Substitutions in an antibody Fv modelled against a Mos1 transposase HTH domain

The target was the Mos1 transposase HTH domain-containing protein of Rhynchophorus ferrugineus, with the sequence: MDKKEFRVLIKYCFLKGKNTVEAKTWLDAEFSDTAPRKSTIKDWYAKFRRDEMSTEDGERSGCPKEVAADDNI

The starting Fv, numbered sequentially along each chain (binder residues are prefixed H: or L:, target residues are unprefixed), was: VH: EVQLVESGGGLVQPGGSLRLSCAASGYTFTDYDINWVRQAPGKGLEWVGDIDPKDGSTNYNQNFKDRFTISRDKSKNTAYLQMNSLRAEDTAVYYCARDPKYLSDYPSMDYWGQGTLVTVSS VL: DIQMTQSPSSLSASVGDRVTITCRASESIDDFDKNYLNWFQQKPGKAPKLLIYSASNLASGVPSRFSGSGSGTDFTLTISSLQPEDFATYYCHQDFMTSMAFGQGTKVEIK

Predicted structure:
């Protein structure tokens, strides 16, 4: 239940186009009381949207750091 | 019926401390976050912070993070705002409001307390 | 953080007038479905009262002369026929991010 692990799962939800209600519902079903708060999910969605806008000139995968290229490419 | 009641406001000197209470009733306390919002005289609304009453986790407006602490007591269905190192600009009516813990189609911030006045004056 | 800007800061109107208040978010406040934009009414000495949630949904007990519209960054509150009890200050509010924020308010006064 590492913060990095939840970040990856939330990014998956964002890339699949799930709204934050759907994302929260899925994470609660999998992790119960240890699932991220709704505010945490929304904050990550805002960050991923900003990142998506900054990388729109190139493609990014939903995978962890070693798959995602340096956005200076 | 859903009720939120703030208390603990009053007159305090600069540099002083004060603890506000938000007593909740008429709903399951751990199903809703509690938010603190303040309003200085003649000014707009300013979010102070929130607490998840189930596990006690909090978020703060960065302007207040080092001076204000939010806590709760589940056995009393009560959230608290501890304010330290108070300044004249902290003079405001302090409200608590609930926000649904689950991201369903429930309205946000649908019930507010009536507020408690904090006056910081020499 | 997301800044919320209302326009106008104040307006004077007569009973029966159509009133429009706008609110602009500094970045999008939607999650591909819902817009996390709320409207509150506040009368002097009273707590804010929720009018509109999710940009366009009327809160319980709110008269149908109130309506909300908009998406993404640009939102509008409309009062179709202003009533005496509608003279108040109105706030938009975003609860998309943890650091939620209110607009500066719009005071609606009797002409």
């Amino acid at each position: 239940m590492d913060k990095k692990e939840f970040r990856v799962l939330i990014k998956y939800c964002f890339l699949k186009g799930k709204n934050t209600v759907e994302a929260k519902t899925w994470l609660d079903a999998e992790f119960s009381d240890t699932a991220p708060r709704k505010s945490t999910i929304k904050d990550w969605y805002a960050k991923f949207r900003r990142d998506e806008m900054s990388t729109e000139d190139g493609e990014r995968s939903g995978c962890p750091k070693e798959v995602a290229a340096d956005d200076n490419i | 019926e859903v009720q939120l009641v703030e208390s603990g406001g009053g007159l305090v000197q600069p540099g002083g401390s004060l603890r506000l209470s938000c007593a909740a009733s008429g709903y399951t306390f751990t199903d809703y976050d509690i938010n603190w919002v303040r309003q200085a005289p003649g000014k707009g609304l300013e979010w102070v912070g929130d607490i998840d009453p189930k596990d006690g986790s909090t978020n703060y407006n960065q302007n207040f993070k080092d001076r204000f602490t939010i806590s709760r007591d589940k056995s009393k269905n009560t959230a608290y705002l501890q304010m330290n190192s108070l300044r004249a600009e902290d003079t405001a009516v302090y409200y608590c409001a609930r926000d649904p813990k689950y991201l369903s189609d429930y309205p946000s911030m649908d019930y507010w307390g009536q507020g408690t006045l904090v006056t910081v004056s020499s | 953080d997301i800044q919320m800007t209302q326009s106008p800061s104040s307006l004077s109107a007569s009973v029966g007038d159509r009133v429009t208040i706008t609110c602009r978010a500094s970045e999008s406040i939607d999650d591909f479905d819902k817009n996390y934009l709320n409207w509150f009414q506040q009368k002097p000495g009273k707590a804010p009262k929720l009018l509109i949630y999710s940009a366009s949904n009327l809160a319980s007990g709110v008269p149908s002369r109130f309506s909300g519209s908009g998406s993404g960054t640009d939102f509008t509150l409309t009062i179709s026929s202003l009533q005496p009890e509608d003279f108040a200050t109105y706030y938009c509010h975003q609860d998309f991010m943890t650091s939620m924020a209110f607009g500066q308010g719009t005071k609606v006064e009797i002409k």

All structures, and all gains or losses in binding, were computed rather than measured.

The first mutant, H:Leu103→Asn, altered a CDR-H3 residue that had no steady contact with the target. With the starting design as the reference, it kept predicted affinity at about baseline. The asparagine only grazed Val21 and Lys38, suggesting that neither side chain contributed much, and the leucine was retained.

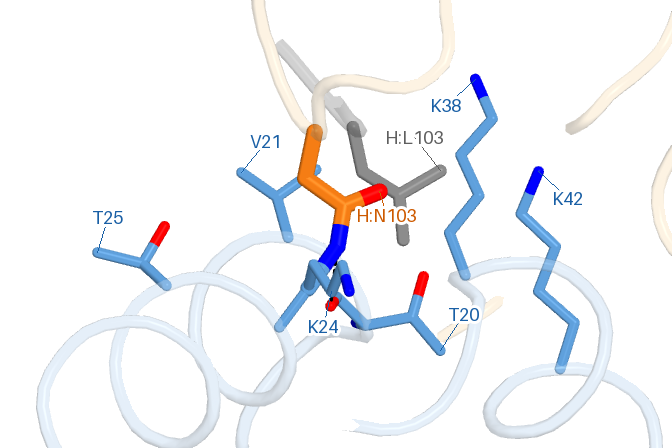
H:Leu103→Asn near Val21 and Lys38, with the old side chain in gray, the new one in orange and target residues in blue. Throughout, dashed lines are the polar contacts of just the one model drawn; the text counts only contacts that most of the models share.

H:Pro100→Thr replaced a CDR-H3 proline whose backbone was hydrogen-bonded to Lys38. The mutant was predicted to bind less well than the reference and could not be placed reliably on the target. Proline restricts backbone rotation, so it may have held the loop in a shape suited to that bond.

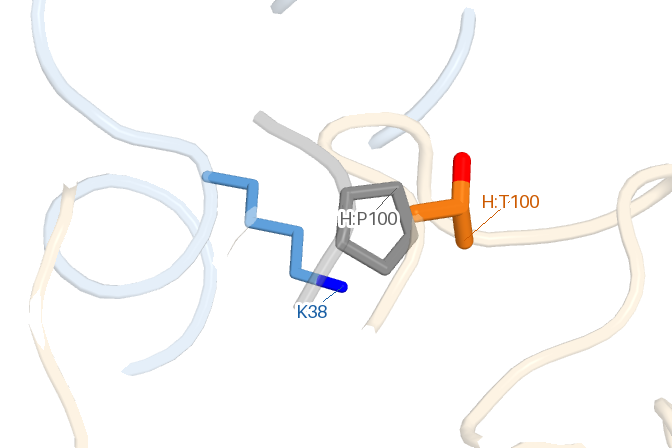
H:Pro100→Thr beside Lys38.

In CDR-L1, L:Phe32→Thr removed a ring that lay against Phe14, Gly17 and Tyr45. Its computed affinity came out behind that of the reference, and no dependable complex emerged. Threonine was probably too short and polar to cover this largely nonpolar patch.

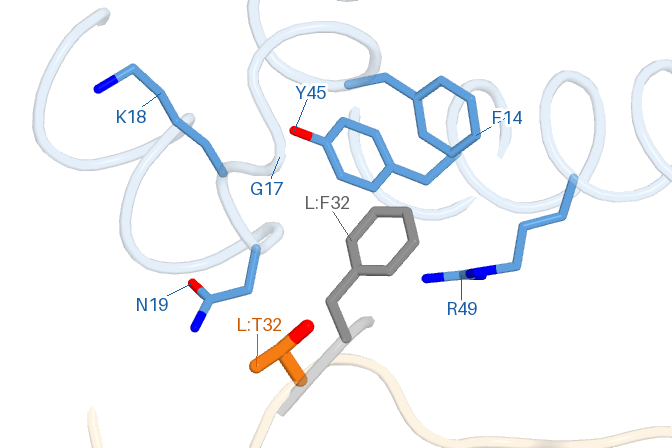
L:Phe32→Thr with Phe14, Gly17 and Tyr45.

H:Ser57→Asp/L:Phe32→Met changed the same phenylalanine together with a CDR-H2 serine at the edge of Arg37. The pair raised predicted affinity and became the reference. H:Asp57 formed a salt bridge and a backbone hydrogen bond with Arg37, joining H:Asp33 and H:Asp50 around that positive charge, while L:Met32 lay along Phe14, Gly17, Lys18 and Asn19. Elsewhere, H:Asn59 bonded to Ser39, H:Tyr102 met Asp28 and L:Lys34 met Asn19, although the salt bridges from L:Glu27 to Arg50 and from L:Asp30 to Arg49 were lost. Both the added charge and the long, flexible nonpolar side chain suited their surroundings, but their contributions could not be separated.

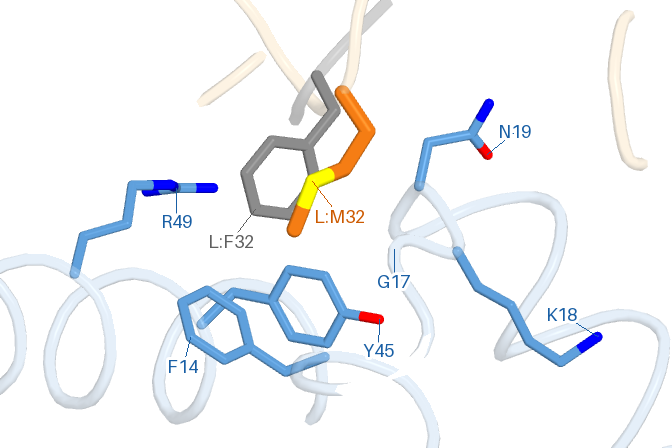
L:Phe32→Met with Phe14, Gly17, Lys18 and Asn19.

H:Asp50→Val/H:Pro100→Val altered a salt-bridge partner of Arg37 and the proline bonded to Lys38. This binder was expected to hold the target far less well than the reference, and its placement was uncertain. Valine cannot pair with arginine, and the proline had already been sensitive to replacement, so either substitution could have been responsible.

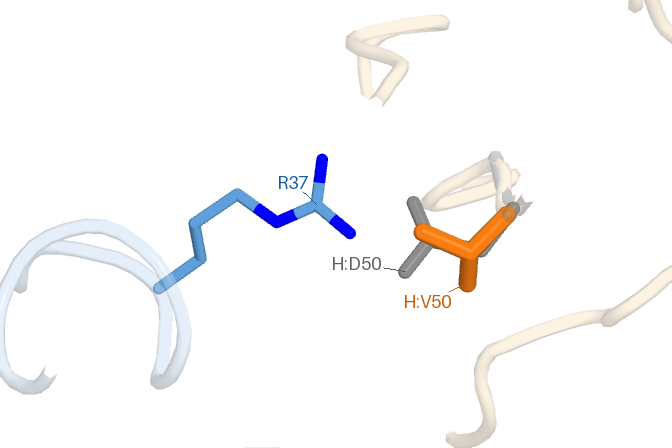
H:Asp50→Val beside Arg37.

H:Tyr102→Phe took the hydroxyl from a CDR-H3 ring resting against Asp28. Set against the reference, its modelled affinity fell far behind, with no reliable binding mode. The tyrosine had shown no hydrogen bond to the target, so the contacts did not explain a loss of this size.

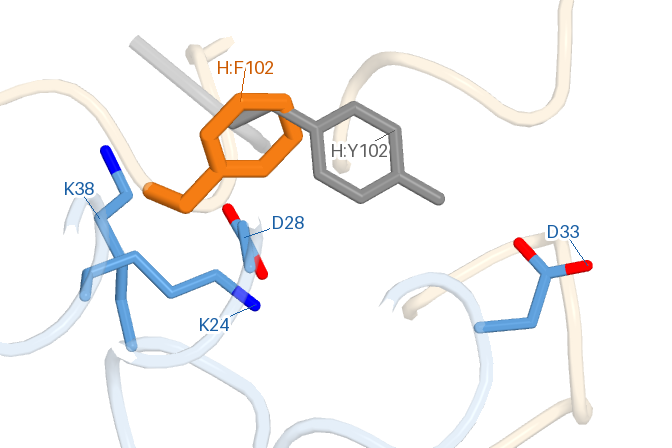
H:Tyr102→Phe with Lys24, Asp28, Asp33 and Lys38.

L:Asp31→Glu lengthened a CDR-L1 residue that touched Asn19 and was hydrogen-bonded to Thr20. The substitution increased predicted affinity and was carried forward. The glutamate lay against Tyr45 and formed a salt bridge with Arg49, apparently because the extra methylene brought the charge within reach. L:Met32 left Phe14 but gained a backbone hydrogen bond to Asn19, and L:Tyr36 gained a bond to the Thr20 backbone.

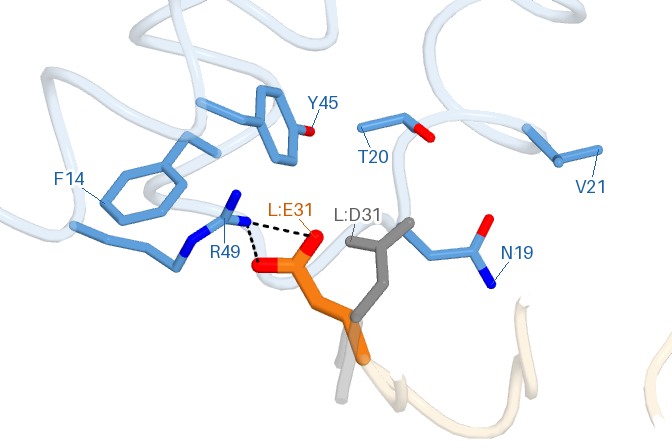
L:Asp31→Glu with Asn19, Thr20, Tyr45 and Arg49.

H:Ile51→Gln/L:Glu31→Tyr replaced that glutamate along with a CDR-H2 isoleucine that scarcely reached Arg37. The mutant was predicted to bind much more weakly than the reference and yielded no trustworthy complex. Tyrosine could not preserve the Arg49 salt bridge, although a polar residue at H:51 might also have disturbed the loop facing Arg37.

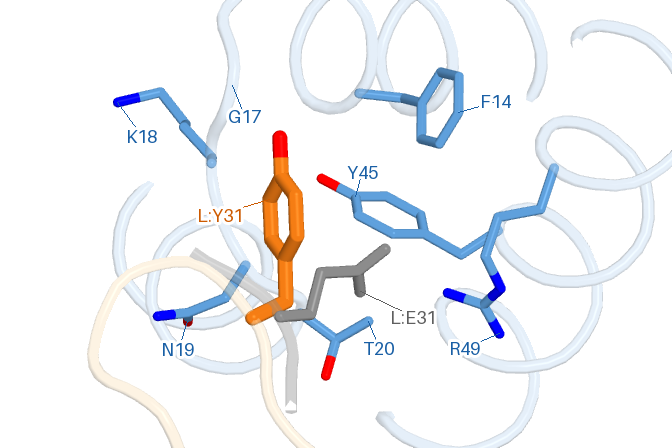
L:Glu31→Tyr with Asn19, Thr20, Tyr45 and Arg49.

H:Asp99→His/L:Phe96→Met changed the CDR-H3 salt-bridge partner of Lys38 and a CDR-L3 ring that by then rested on Arg49. Computed affinity came out far below the reference, and the Fv bound in a different orientation. H:His99 only brushed Arg37 and Ser39, while L:Met96 contacted Lys3, Arg37 and Thr40. Losing the negative charge opposite Lys38 was a plausible cause, though it was not tested alone.

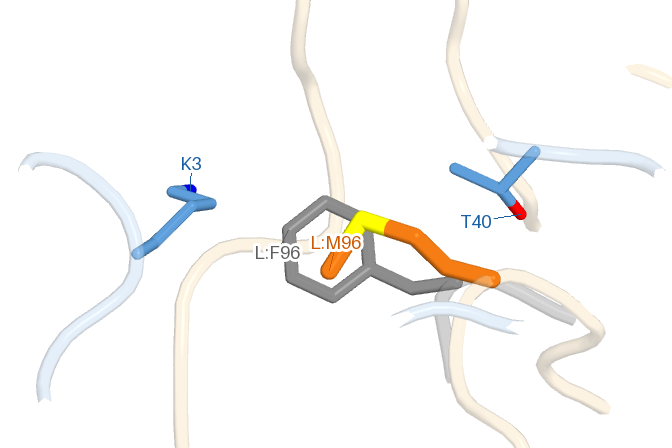
L:Phe96→Met in superposed models, with Lys3 and Thr40.

H:Asp50→Tyr/L:Glu31→Tyr exchanged the acids paired with Arg37 and Arg49 for aromatic rings. It sharply lowered predicted affinity, leaving the position of the Fv unresolved. Two charge pairs were removed at once, and the added bulk may have compounded their loss.

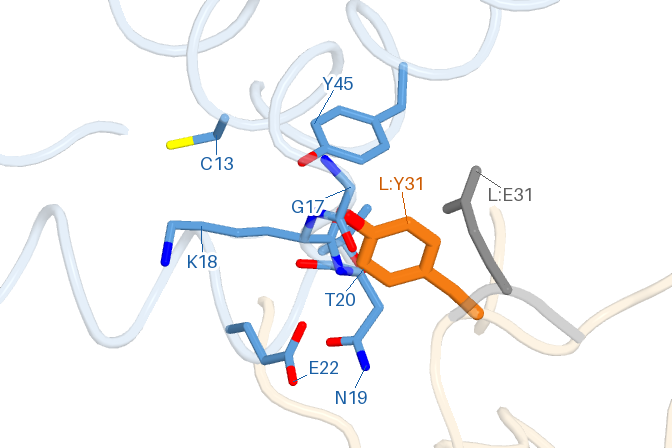
L:Glu31→Tyr with Gly17, Asn19, Thr20 and Tyr45.

L:Tyr36→Phe removed the hydroxyl from a CDR-L1 residue hydrogen-bonded to both the side chain and the backbone of Thr20. In the model, this binder held the target far less well than the reference. The Fv shifted, and the phenylalanine made no lasting contact. In this background, the large ring seemed to depend on its bonds to Thr20 to stay engaged.

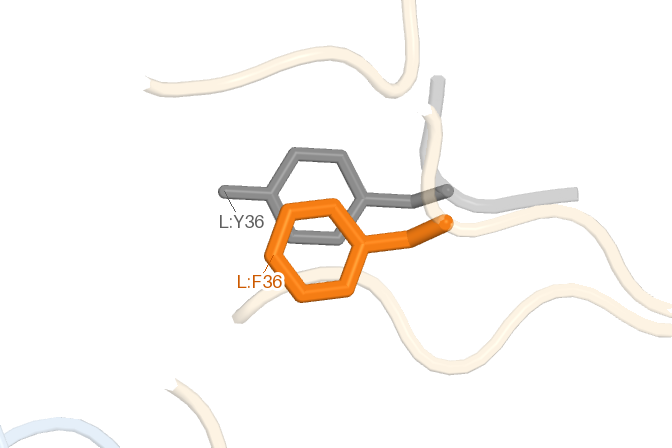
L:Tyr36→Phe in superposed models, with no target residue drawn.

H:Ser104→Thr/L:Glu31→Arg enlarged a CDR-H3 serine on the fringe of Val21 and Thr25 and reversed the charge facing Arg49. Its expected affinity trailed the reference by a wide margin, and no convincing complex was found. Repulsion between the two arginines was the likelier explanation, but an effect of the threonine could not be excluded.

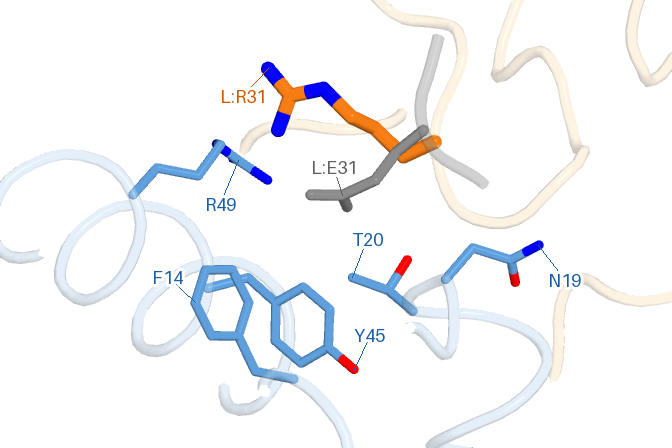
L:Glu31→Arg with Thr20, Tyr45 and Arg49.

L:Met32→Asp/L:Phe96→Asp replaced the methionine lying along Gly17, Lys18 and Asn19 and the ring on Arg49. Predicted affinity dropped steeply from the reference, with no settled binding mode. Despite the basic residues nearby, short carboxylates probably could not replace the packing of the larger nonpolar side chains.

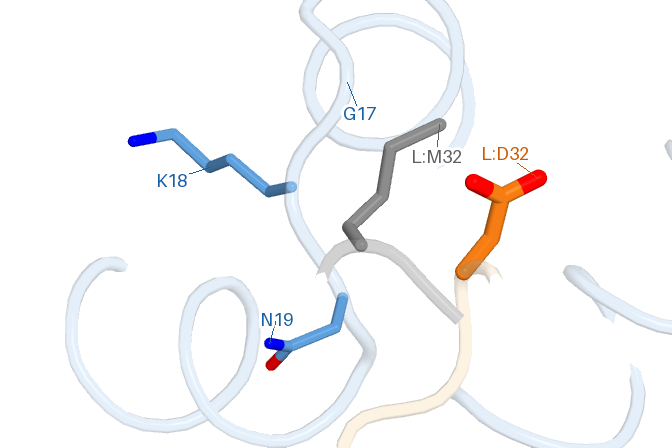
L:Met32→Asp with Gly17, Lys18 and Asn19.

H:Asp99→Glu/L:Tyr36→Leu lengthened the acid paired with Lys38 and replaced the tyrosine bonded to Thr20. The mutant was predicted to bind better than the reference and took its place. H:Glu99 kept the salt bridge, L:Leu36 packed against Val21, and L:Glu31 took over the hydrogen bonds to Thr20. The tyrosine hydroxyl was therefore dispensable here, perhaps because leucine, unlike phenylalanine, fitted against the nonpolar valine while Thr20 found another partner. Neither substitution could be credited alone.

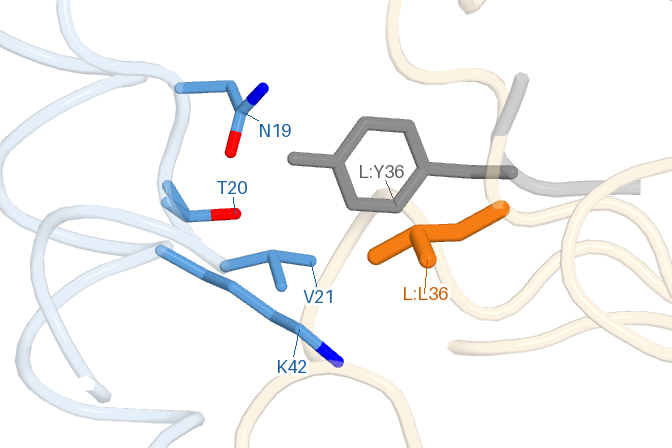
L:Tyr36→Leu with Thr20, Val21 and Lys42.

H:Tyr102→Phe/L:Phe96→Leu altered the tyrosine, now only marginally touching Asp28 and Asp33, and the ring on Arg49. Its computed affinity came out roughly even with the reference, which was kept. H:Phe102 rested on Asp28, L:Leu96 grazed Lys42, and L:Met32 gained contact with Tyr45. Since H:Tyr102→Phe had earlier been very unfavorable in the model, its effect seemed to depend on the accompanying residues.

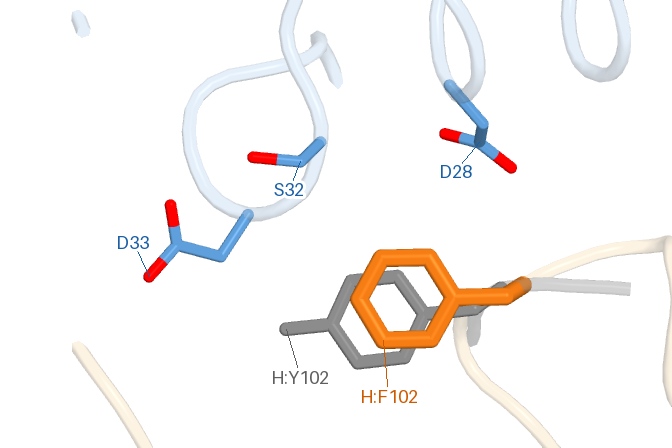
H:Tyr102→Phe with Asp28, Ser32 and Asp33.

H:Glu99→Asp/L:Leu36→His shortened the partner of Lys38 again and replaced the leucine against Val21. The pair greatly lowered predicted affinity relative to the reference. H:Asp99 still formed its salt bridge, but L:His36 made only glancing contact with Thr20 and Val21. Although L:Met97 gained contact with Ala46, L:Met32 lost its contact with Lys18 and its bond to Asn19, and L:Lys34 left Asn19. This loosening of CDR-L1 suggested a poor fit of the polar histidine, though the two substitutions were not separated.

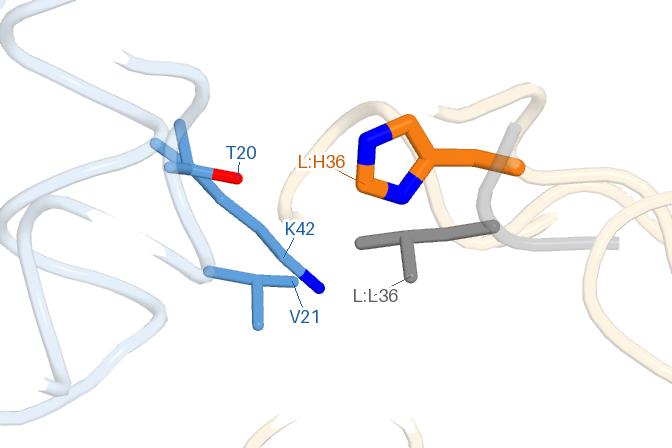
L:Leu36→His with Thr20, Val21 and Lys42.

The best design thus carried H:Ser57→Asp/H:Asp99→Glu/L:Asp31→Glu/L:Phe32→Met/L:Tyr36→Leu. It was predicted to bind far better than the starting Fv, with moderate confidence in the modelled interface.

Its sequence was: VH: EVQLVESGGGLVQPGGSLRLSCAASGYTFTDYDINWVRQAPGKGLEWVGDIDPKDGDTNYNQNFKDRFTISRDKSKNTAYLQMNSLRAEDTAVYYCAREPKYLSDYPSMDYWGQGTLVTVSS VL: DIQMTQSPSSLSASVGDRVTITCRASESIDEMDKNLLNWFQQKPGKAPKLLIYSASNLASGVPSRFSGSGSGTDFTLTISSLQPEDFATYYCHQDFMTSMAFGQGTKVEIK

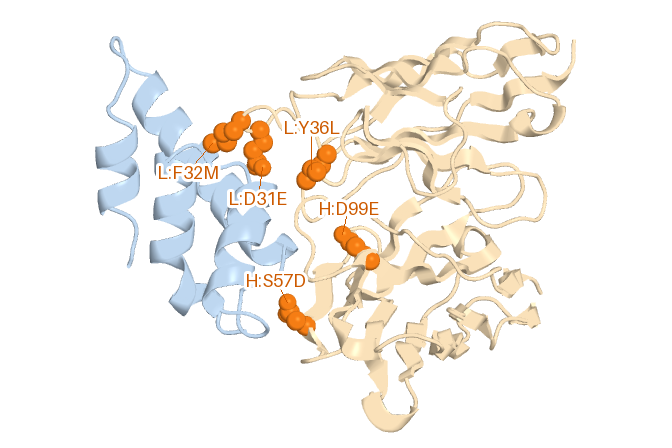
The whole final complex, with the target in pale blue, the binder in pale orange and side chains that differ from the start as orange spheres.

Taken together, the predictions favored acidic side chains facing the target's basic residues: aspartates at H:33, H:50 and H:57 around Arg37, an acid at H:99 for Lys38, and glutamate at L:31, long enough to reach Arg49 while also bonding to Thr20. They favored proline at H:100, a sizeable nonpolar residue such as methionine at L:32 for the patch from Phe14 to Asn19, and, alongside H:Glu99, leucine at L:36 against Val21. L:Asp95 paired with Lys42 and L:Thr98 bonded to Ser39 and Asp43, although neither was varied. H:103 tolerated asparagine, and L:96 accepted leucine in one combination.

The predictions disfavored mutants that removed or reversed the charges facing Arg37, Lys38 or Arg49, replaced H:Pro100, shortened L:32 to a polar residue, or placed phenylalanine or histidine at L:36. Phenylalanine at H:102 was tolerated in only one of two settings. Because many substitutions were tested in pairs, these preferences applied most securely to the combinations modelled.